# Mutating a minibinder against a Streptomyces oxidoreductase

The site on this SDR family NAD(P)-dependent oxidoreductase from Streptomyces europaeiscabiei poses a mixed chemical problem: a strand offers backbone hydrogen bonds, while the surrounding helices and loops set nonpolar patches beside charged groups.

Target sequence: MASQKTAGSLITQMGSQVHGGLIAHTNSLAGLMGIPREGPYSAAKAAARTLIDSARVELAPKKIRFTSMHPGFVTTDRVNADGLPKPFQVSTEHAARCVIRALEREPAQAYFPWATAALVRTLRALPTAVSSAVLRSLASR

Starting binder, 65 residues: QFHSDIIAILFFVNGPHAEDERRLFDLASRRLRRRVDDDGDGTVTPRVFPFSDDTPVPIIIIRLN

In silico complex, binder last:
């Protein structure tokens, strides 16, 4: 997509102008797999993740590290009833605290909230037939 | 306390969740600014670069010198 090419150029340009350091970015747990009814959102986040993963390898020789953050669906404390399932949601305030913690700890990957992260990462490890059945069950709620 | 120079923080804000993700950007920026001010390490300069025509990508640049 054209927008990913532009972002890729910007990231490479910033990295080439510095000596070492940390680049952090927000993605989503929804970018790790296709989520029912969130396909375009999942695709955009996955594209951004892949772009960052490429840049991580390319800029490592310059001692630039990347912290990729994967929050659940960020929302206000007033979660709408017609919105996303509550197990996949994280408050904006909680997510901001997790962002700051990630910037302090500089992990390669940060996932929050942990329960949603565990679910998504487990589903990704399962055969497609199994993970699809689980996702269909969660979406029917 | 941050351990290295932070070059950029990229928030990919797009699609149906843009408002909530912008609030995350705003809150994170305020918390970063507070932490940098307390440590005396530099300047937080939030910048938005277009990720696409319709989807700006906010960037926070911190120099720790």
């Amino acid at each position: 997509m054209a927008s990913q090419k532009t972002a890729g150029s910007l990231i490479t340009q910033m990295g080439s102008q510095v000596h070492g350091g940390l680049i952090a970015h927000t993605n989503s747990l929804a970018g790790l797999m296709g989520i029912p009814r969130e396909g375009p959102y999942s695709a955009a986040k996955a594209a951004a993740r892949t772009l960052i993963d490429s840049a991580r390898v390319e800029l490592a020789p310059k001692k630039i590290r990347f912290t990729s953050m994967h929050p659940g669906f960020v929302t206000t404390d007033r979660v709408n009833a017609d919105g996303l399932p509550k197990p996949f949601q994280v408050s904006t305030e909680h997510a901001a605290r997790c962002v700051i913690r990630a910037l302090e700890r500089e992990p390669a990957q940060a996932y929050f909230p942990w329960a949603t992260a565990a679910l998504v990462r487990t589903l990704r490890a399962l055969p497609t037939a199994v993970s699809s059945a689980v996702l269909r069950s969660l979406a029917s709620r | 306390q941050f351990h290295s120079d932070i070059i950029a923080i990229l928030f990919f804000v797009n699609g149906p969740h843009a408002e909530d993700e912008r609030r995350l950007f705003d809150l994170a920026s305020r918390r970063l600014r507070r932490r940098v001010d307390d440590d005396g390490d530099g300047t937080v300069t939030p910048r938005v670069f277009p990720f696409s025509d319709d989807t700006p990508v906010p960037i926070i640049i911190i120099r720790l010198n």

All structures and binding effects described here were computed, not measured. In the starting model, the binder's first strand paired with target residues Leu22 to Thr26, and its helix lay against the target helix spanning Thr92 to Glu104.

## F11N and A28L

With F11N and A28L, predicted affinity fell below that of the starting design. Binder Phe11 had rested on target Thr26, and binder Ala28 had grazed target Ala96, Val99 and Ile100. Lost ring packing or a crowded helix could be responsible, but the mutant could not be placed reliably.

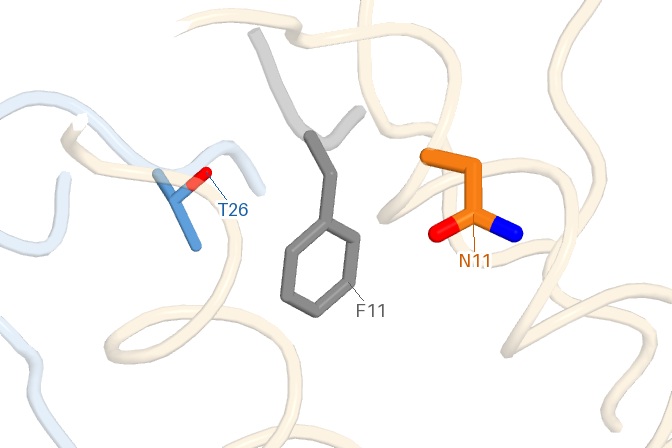
F11N beside target Thr26, with the old side chain gray, the new one orange and target residues blue. Dashes in these pictures mark polar contacts in a single prediction; some don't hold up in repeat predictions, and the text doesn't count them.

## L24P and A28S

Binding was likely to be poorer with L24P and A28S. Binder Leu24 had nestled against target Val74, Ala95 and Ala96. Proline may have distorted the binder helix, although the pose was uncertain and its effect could not be separated from the serine's.

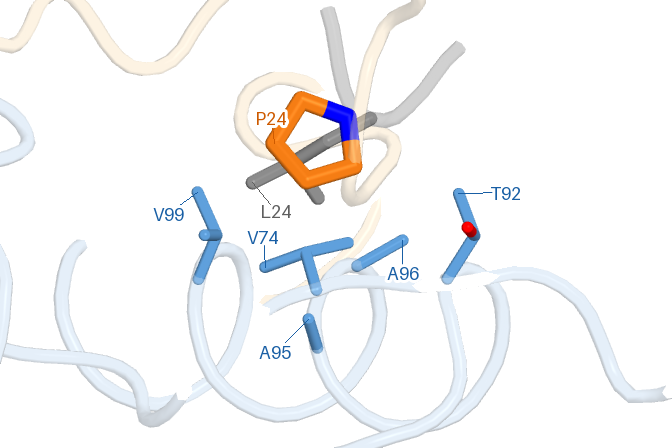
L24P near target Val74, Ala95 and Ala96.

## I7F

Predicted affinity for I7F was compromised. Binder Ile7 had fitted among target Val18, Gly21, Leu22, Ile23 and Ile64, pairing its backbone with Leu22. No dependable pose emerged, but a rigid ring may fit there less well than a branched aliphatic chain.

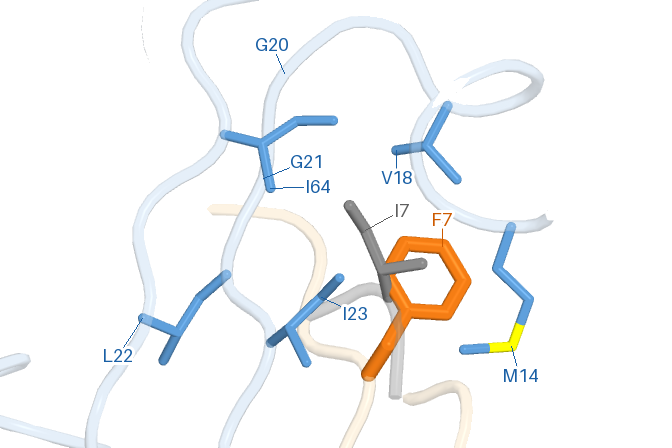
I7F among target Val18, Leu22, Ile23 and Ile64.

## R35D

The binder was modified through R35D, and its computed affinity dropped. Binder Arg35 had formed a salt bridge with target Glu104. Aspartate would presumably turn that attraction into repulsion, though the mutant's placement was unresolved.

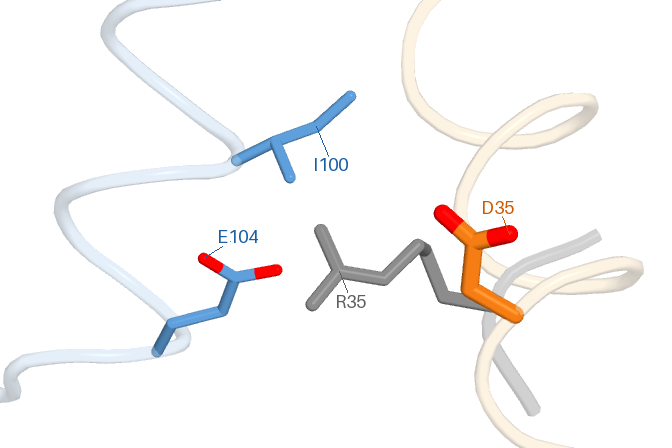
R35D near target Ile100 and Glu104.

## N14D and F51L

With N14D and F51L, binding was expected to be better, and this mutant became the best design so far. Binder Asn14 had brushed target Tyr41, Ala44 and Lys45, whereas aspartate kept no steady contact. Binder Phe51 had leaned on target Ala7, which leucine only skimmed. Elsewhere, binder Ile7 exchanged target Val18 and Ile23 for Leu10 and Met14. These contacts did not clearly explain the gain, and neither mutation was tested alone.

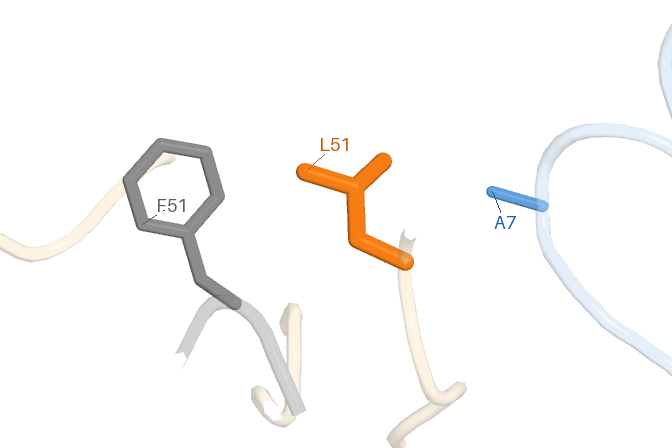
F51L beside target Ala7.

## I7Y

Modelled affinity for I7Y was severely compromised. Binder Ile7 had by now settled against target Leu10, Ile11 and Met14, with backbone bonds to Leu22 and Ala24. Tyrosine retained only the Met14 contact and the Leu22 bond. Together with I7F, this suggested that aromatic bulk suited the position poorly.

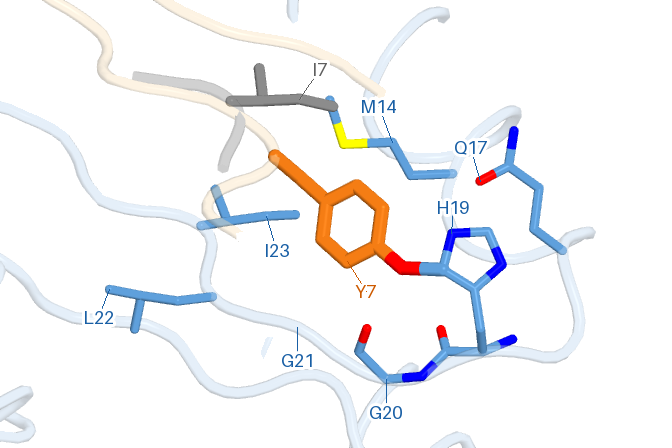
I7Y near target Met14, Leu22 and Ile23.

## E21Y

Introducing E21Y lowered predicted affinity. Binder Glu21 had hydrogen-bonded to target Tyr41 and formed a salt bridge with Lys45. Tyrosine kept a bond to Tyr41 and reached target Val74, but this apparently did not repay the lost charge pairing.

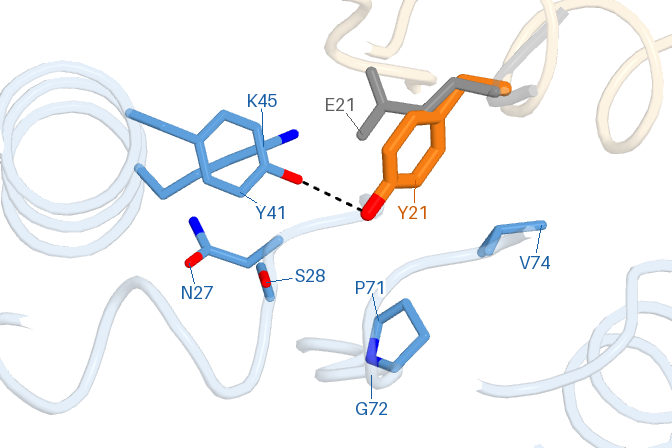
E21Y among target Tyr41, Lys45 and Val74.

## I6E

I6E was predicted to give better binding and was carried forward. Binder Ile6 had contacted target Leu22 and Leu103. In a shifted pose, glutamate lay against target Val18, hydrogen-bonded to the backbone of His19 and paired its own backbone with Leu22. The gain may have come from this polar anchor or from the wider rearrangement.

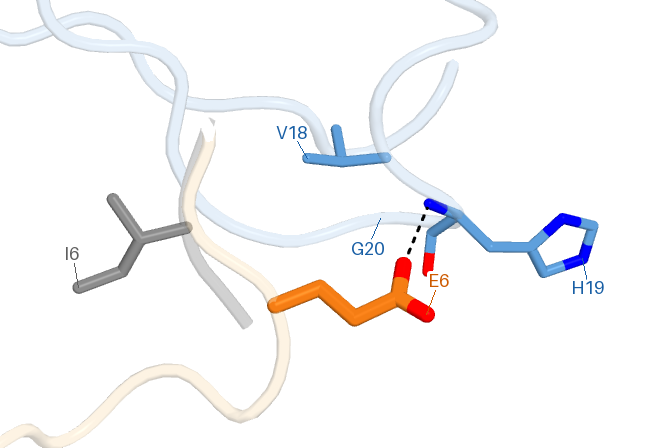
I6E beside target Val18, His19 and Gly20.

## D20P and L24Y

D20P with L24Y left predicted affinity far below the best design so far. Binder Asp20 had lain on target Val74 and Thr75, and binder Leu24 on the adjacent nonpolar patch. No trustworthy pose distinguished helix distortion by proline from crowding by tyrosine.

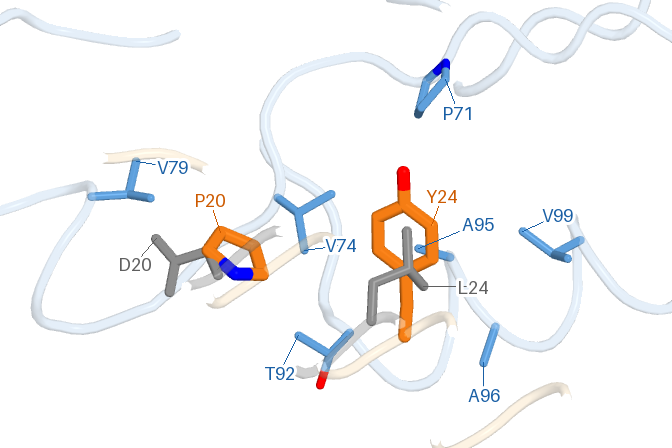
D20P and L24Y near target Val74, Thr92, Ala95 and Ala96.

## L27F

On introducing L27F, computed affinity fell sharply. Binder Leu27 had covered target Thr92, Glu93 and Ala96, and phenylalanine lost Ala96. Binder Phe12 also lost its backbone bond to target Thr26, while binder Leu10 gained one. The ring may have seated the helix less well, though these modest changes hardly explained so large a drop.

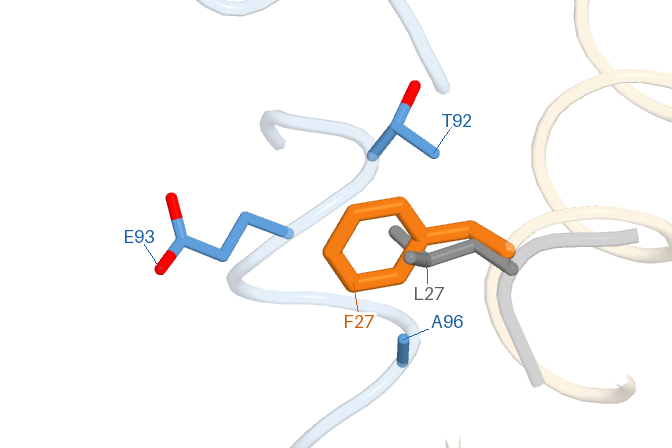
L27F beside target Thr92, Glu93 and Ala96.

## D37E

Binding was likely to be better with D37E, which joined the best design so far. Neither side chain touched the target steadily. Elsewhere, binder Glu19 gained a salt bridge to target Arg78, and binder Glu6 traded target Val18 for Met14 and a hydrogen bond to Gln17. Glutamate favors helices more than aspartate does, so the benefit may have been indirect.

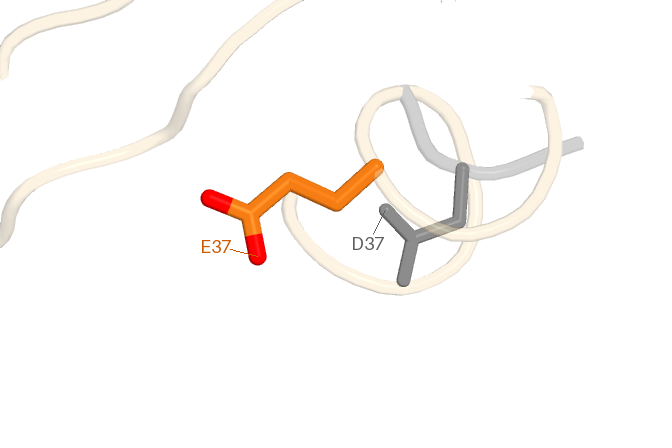
D37E, with no target residue close enough to draw.

## P46T

Predicted affinity for P46T was essentially unaltered, and the mutation was not kept. Neither residue at this position in the binder's second strand held a target contact, and the shifts elsewhere apparently balanced out.

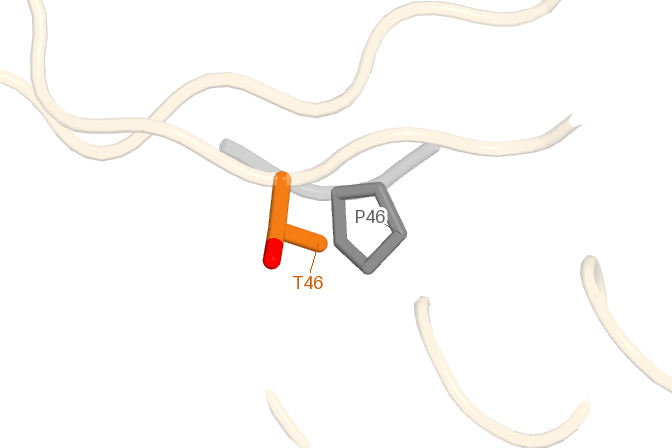
P46T, with no target residue within drawing range.

## R23D

With R23D, modelled affinity held about steady, so arginine stayed. Binder Arg23 had touched target Thr76 while sitting near the like-charged Arg78. Aspartate kept the former contact and formed a salt bridge with the latter. Solvent exposure, or the loss of binder Glu6's bond to target Gln17, may have offset that advantage.

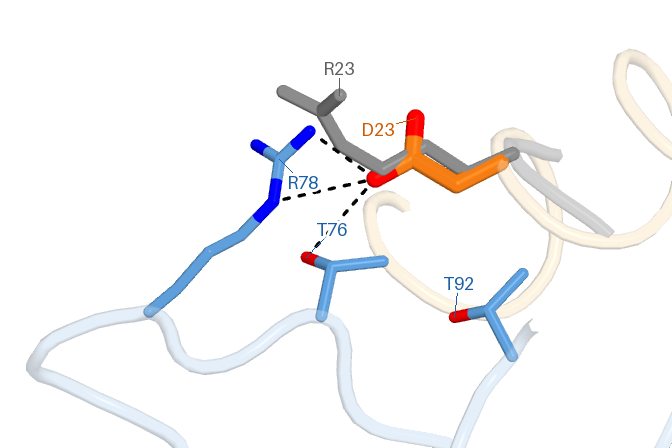
R23D near target Thr76 and Arg78.

## F11L

Much poorer binding was expected with F11L. Leucine scarcely reached target Thr26, where binder Phe11 had packed. This single mutation suggested that the ring's size or flat face mattered beyond hydrophobicity alone, consistent with the earlier mutant containing F11N.

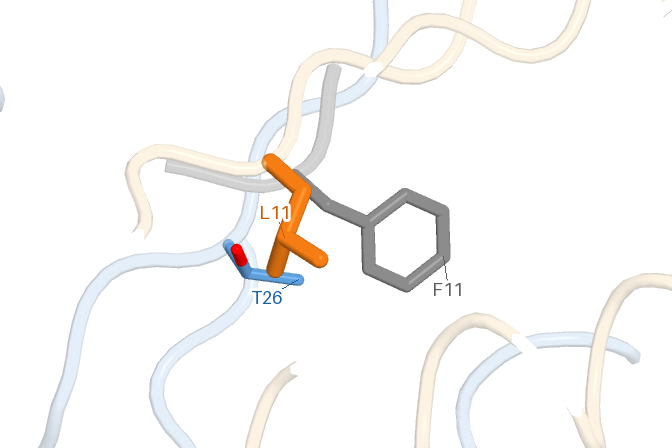
F11L beside target Thr26.

## I9S

Computed affinity for I9S was heavily compromised. Binder Ile9 had bridged target Ala24 and Leu103. Small, polar serine would probably leave that nonpolar space unfilled, although no reliable pose was available to confirm it.

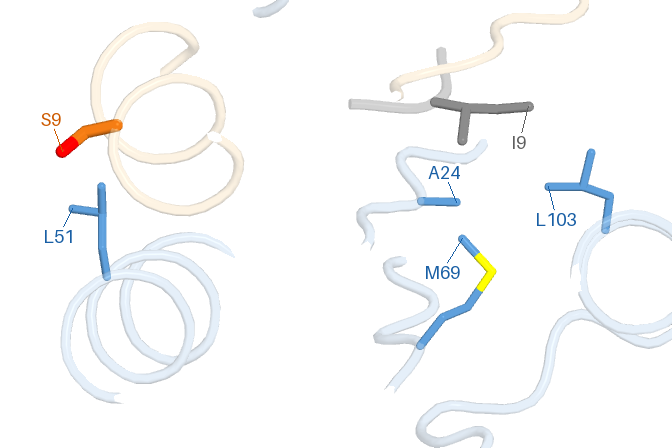
I9S among target Ala24, Met69 and Leu103.

## A8F

A8F reduced the binder's predicted affinity. Phenylalanine preserved binder Ala8's backbone bonds to target Leu22 and Ala24 and added contact with Val18. However, binder Glu6 lost target Met14 and Gln17, and binder Phe12 lost target Ile52, suggesting that the ring was accommodated at other residues' expense.

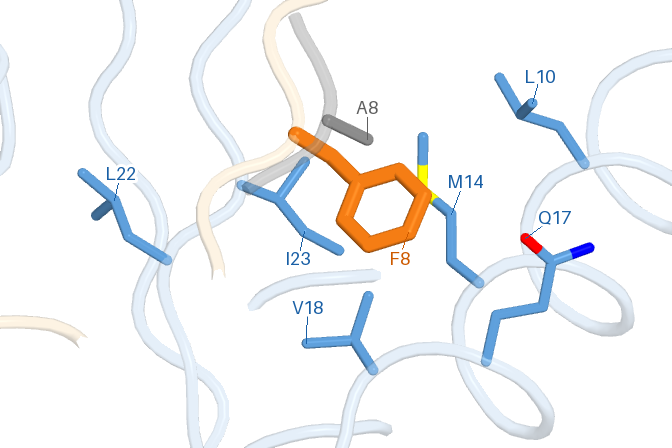
A8F near target Met14, Gln17, Val18 and Leu22.

## L24S

With L24S, binding was likely to be far poorer. Binder Leu24 had filled the space between target Val74, Thr92, Ala95 and Ala96, whereas serine merely grazed the first three. Lost nonpolar burial was the probable cost. The earlier proline and tyrosine double mutants were compatible with a need for leucine's shape as well.

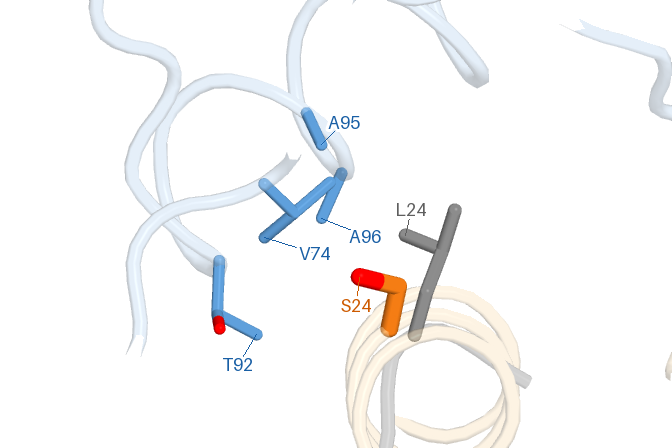
L24S among target Val74, Thr92, Ala95 and Ala96.

## S4K

Predicted affinity for S4K was greatly weakened. Binder Ser4 had hydrogen-bonded to target Arg65 and Glu106, but lysine found no lasting partner. It was probably too long for that arrangement, and the arginine may have repelled it.

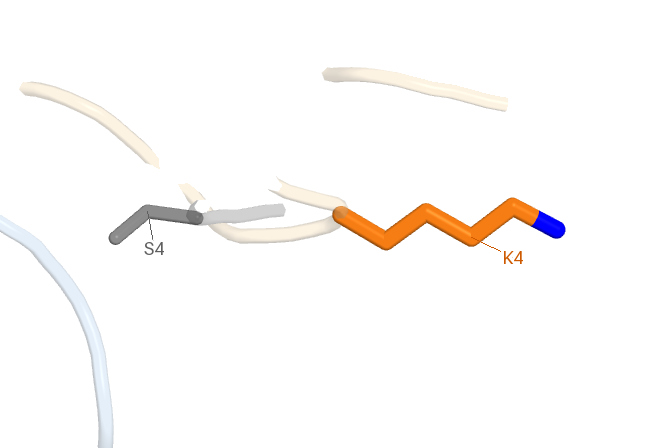
S4K, with no target residue near enough to show.

## F2V and E19R

When the binder received F2V and E19R, computed affinity fell steeply. Binder Phe2 had lain across target Leu103 and Glu104, and binder Glu19 had paired with target Arg78. Reduced packing and charge reversal were both plausible causes, but the mutations were not separated and the pose was uncertain.

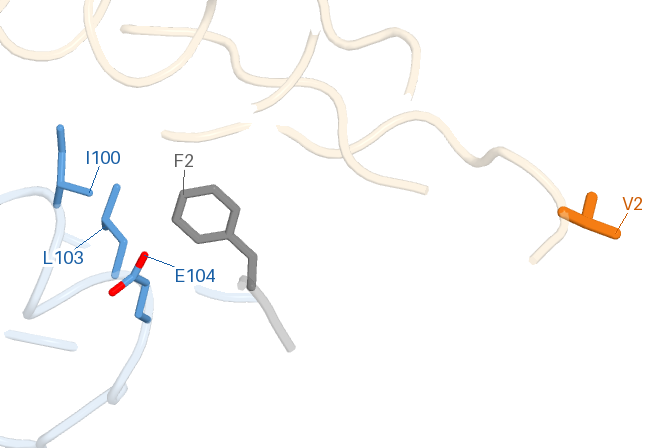
F2V near target Ile100, Leu103 and Glu104.

## The resulting design

The best design overall carried I6E, N14D, D37E and F51L. It was predicted to bind far better than the starting design, with a confidently modelled interface.

Final sequence: QFHSDEIAILFFVDGPHAEDERRLFDLASRRLRRRVEDDGDGTVTPRVFPLSDDTPVPIIIIRLN

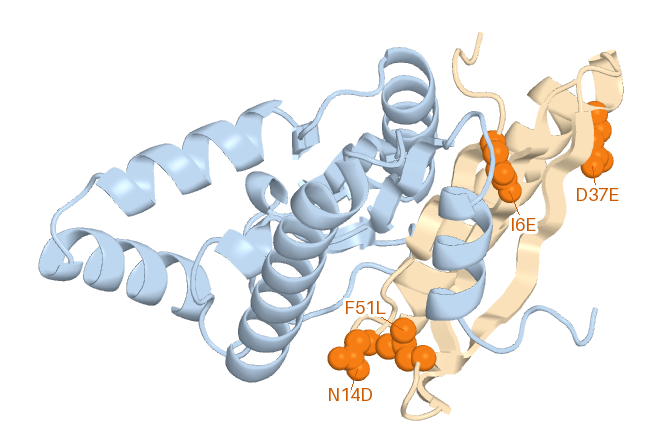
The whole final complex, with the target pale blue, the binder pale orange and side chains that differ from the start as orange spheres.

## What this target wants from a binder

The predictions favor a binder strand paired with target Leu22, Ala24 and Thr26. On that strand they prefer hydrogen-bonding Glu6, branched nonpolar Ile7 and Ile9, small Ala8 and aromatic Phe11, preceded by a short polar Ser4 that meets target Arg65 and Glu106.

On the binder helix, they favor Leu24 and Leu27 against the patch around target Ala96, acidic Glu21 facing target Lys45, and basic Arg35 facing target Glu104. Binder Glu37 appeared to help without direct contact, while positions 23 and 46 tolerated the substitutions tried.

They argue against aromatic rings at binder positions 7, 8, 21 and 27, smaller side chains at 9, 11 and 24, lysine at 4 and an acid at 35. An added contact or salt bridge was not by itself enough to improve predicted binding.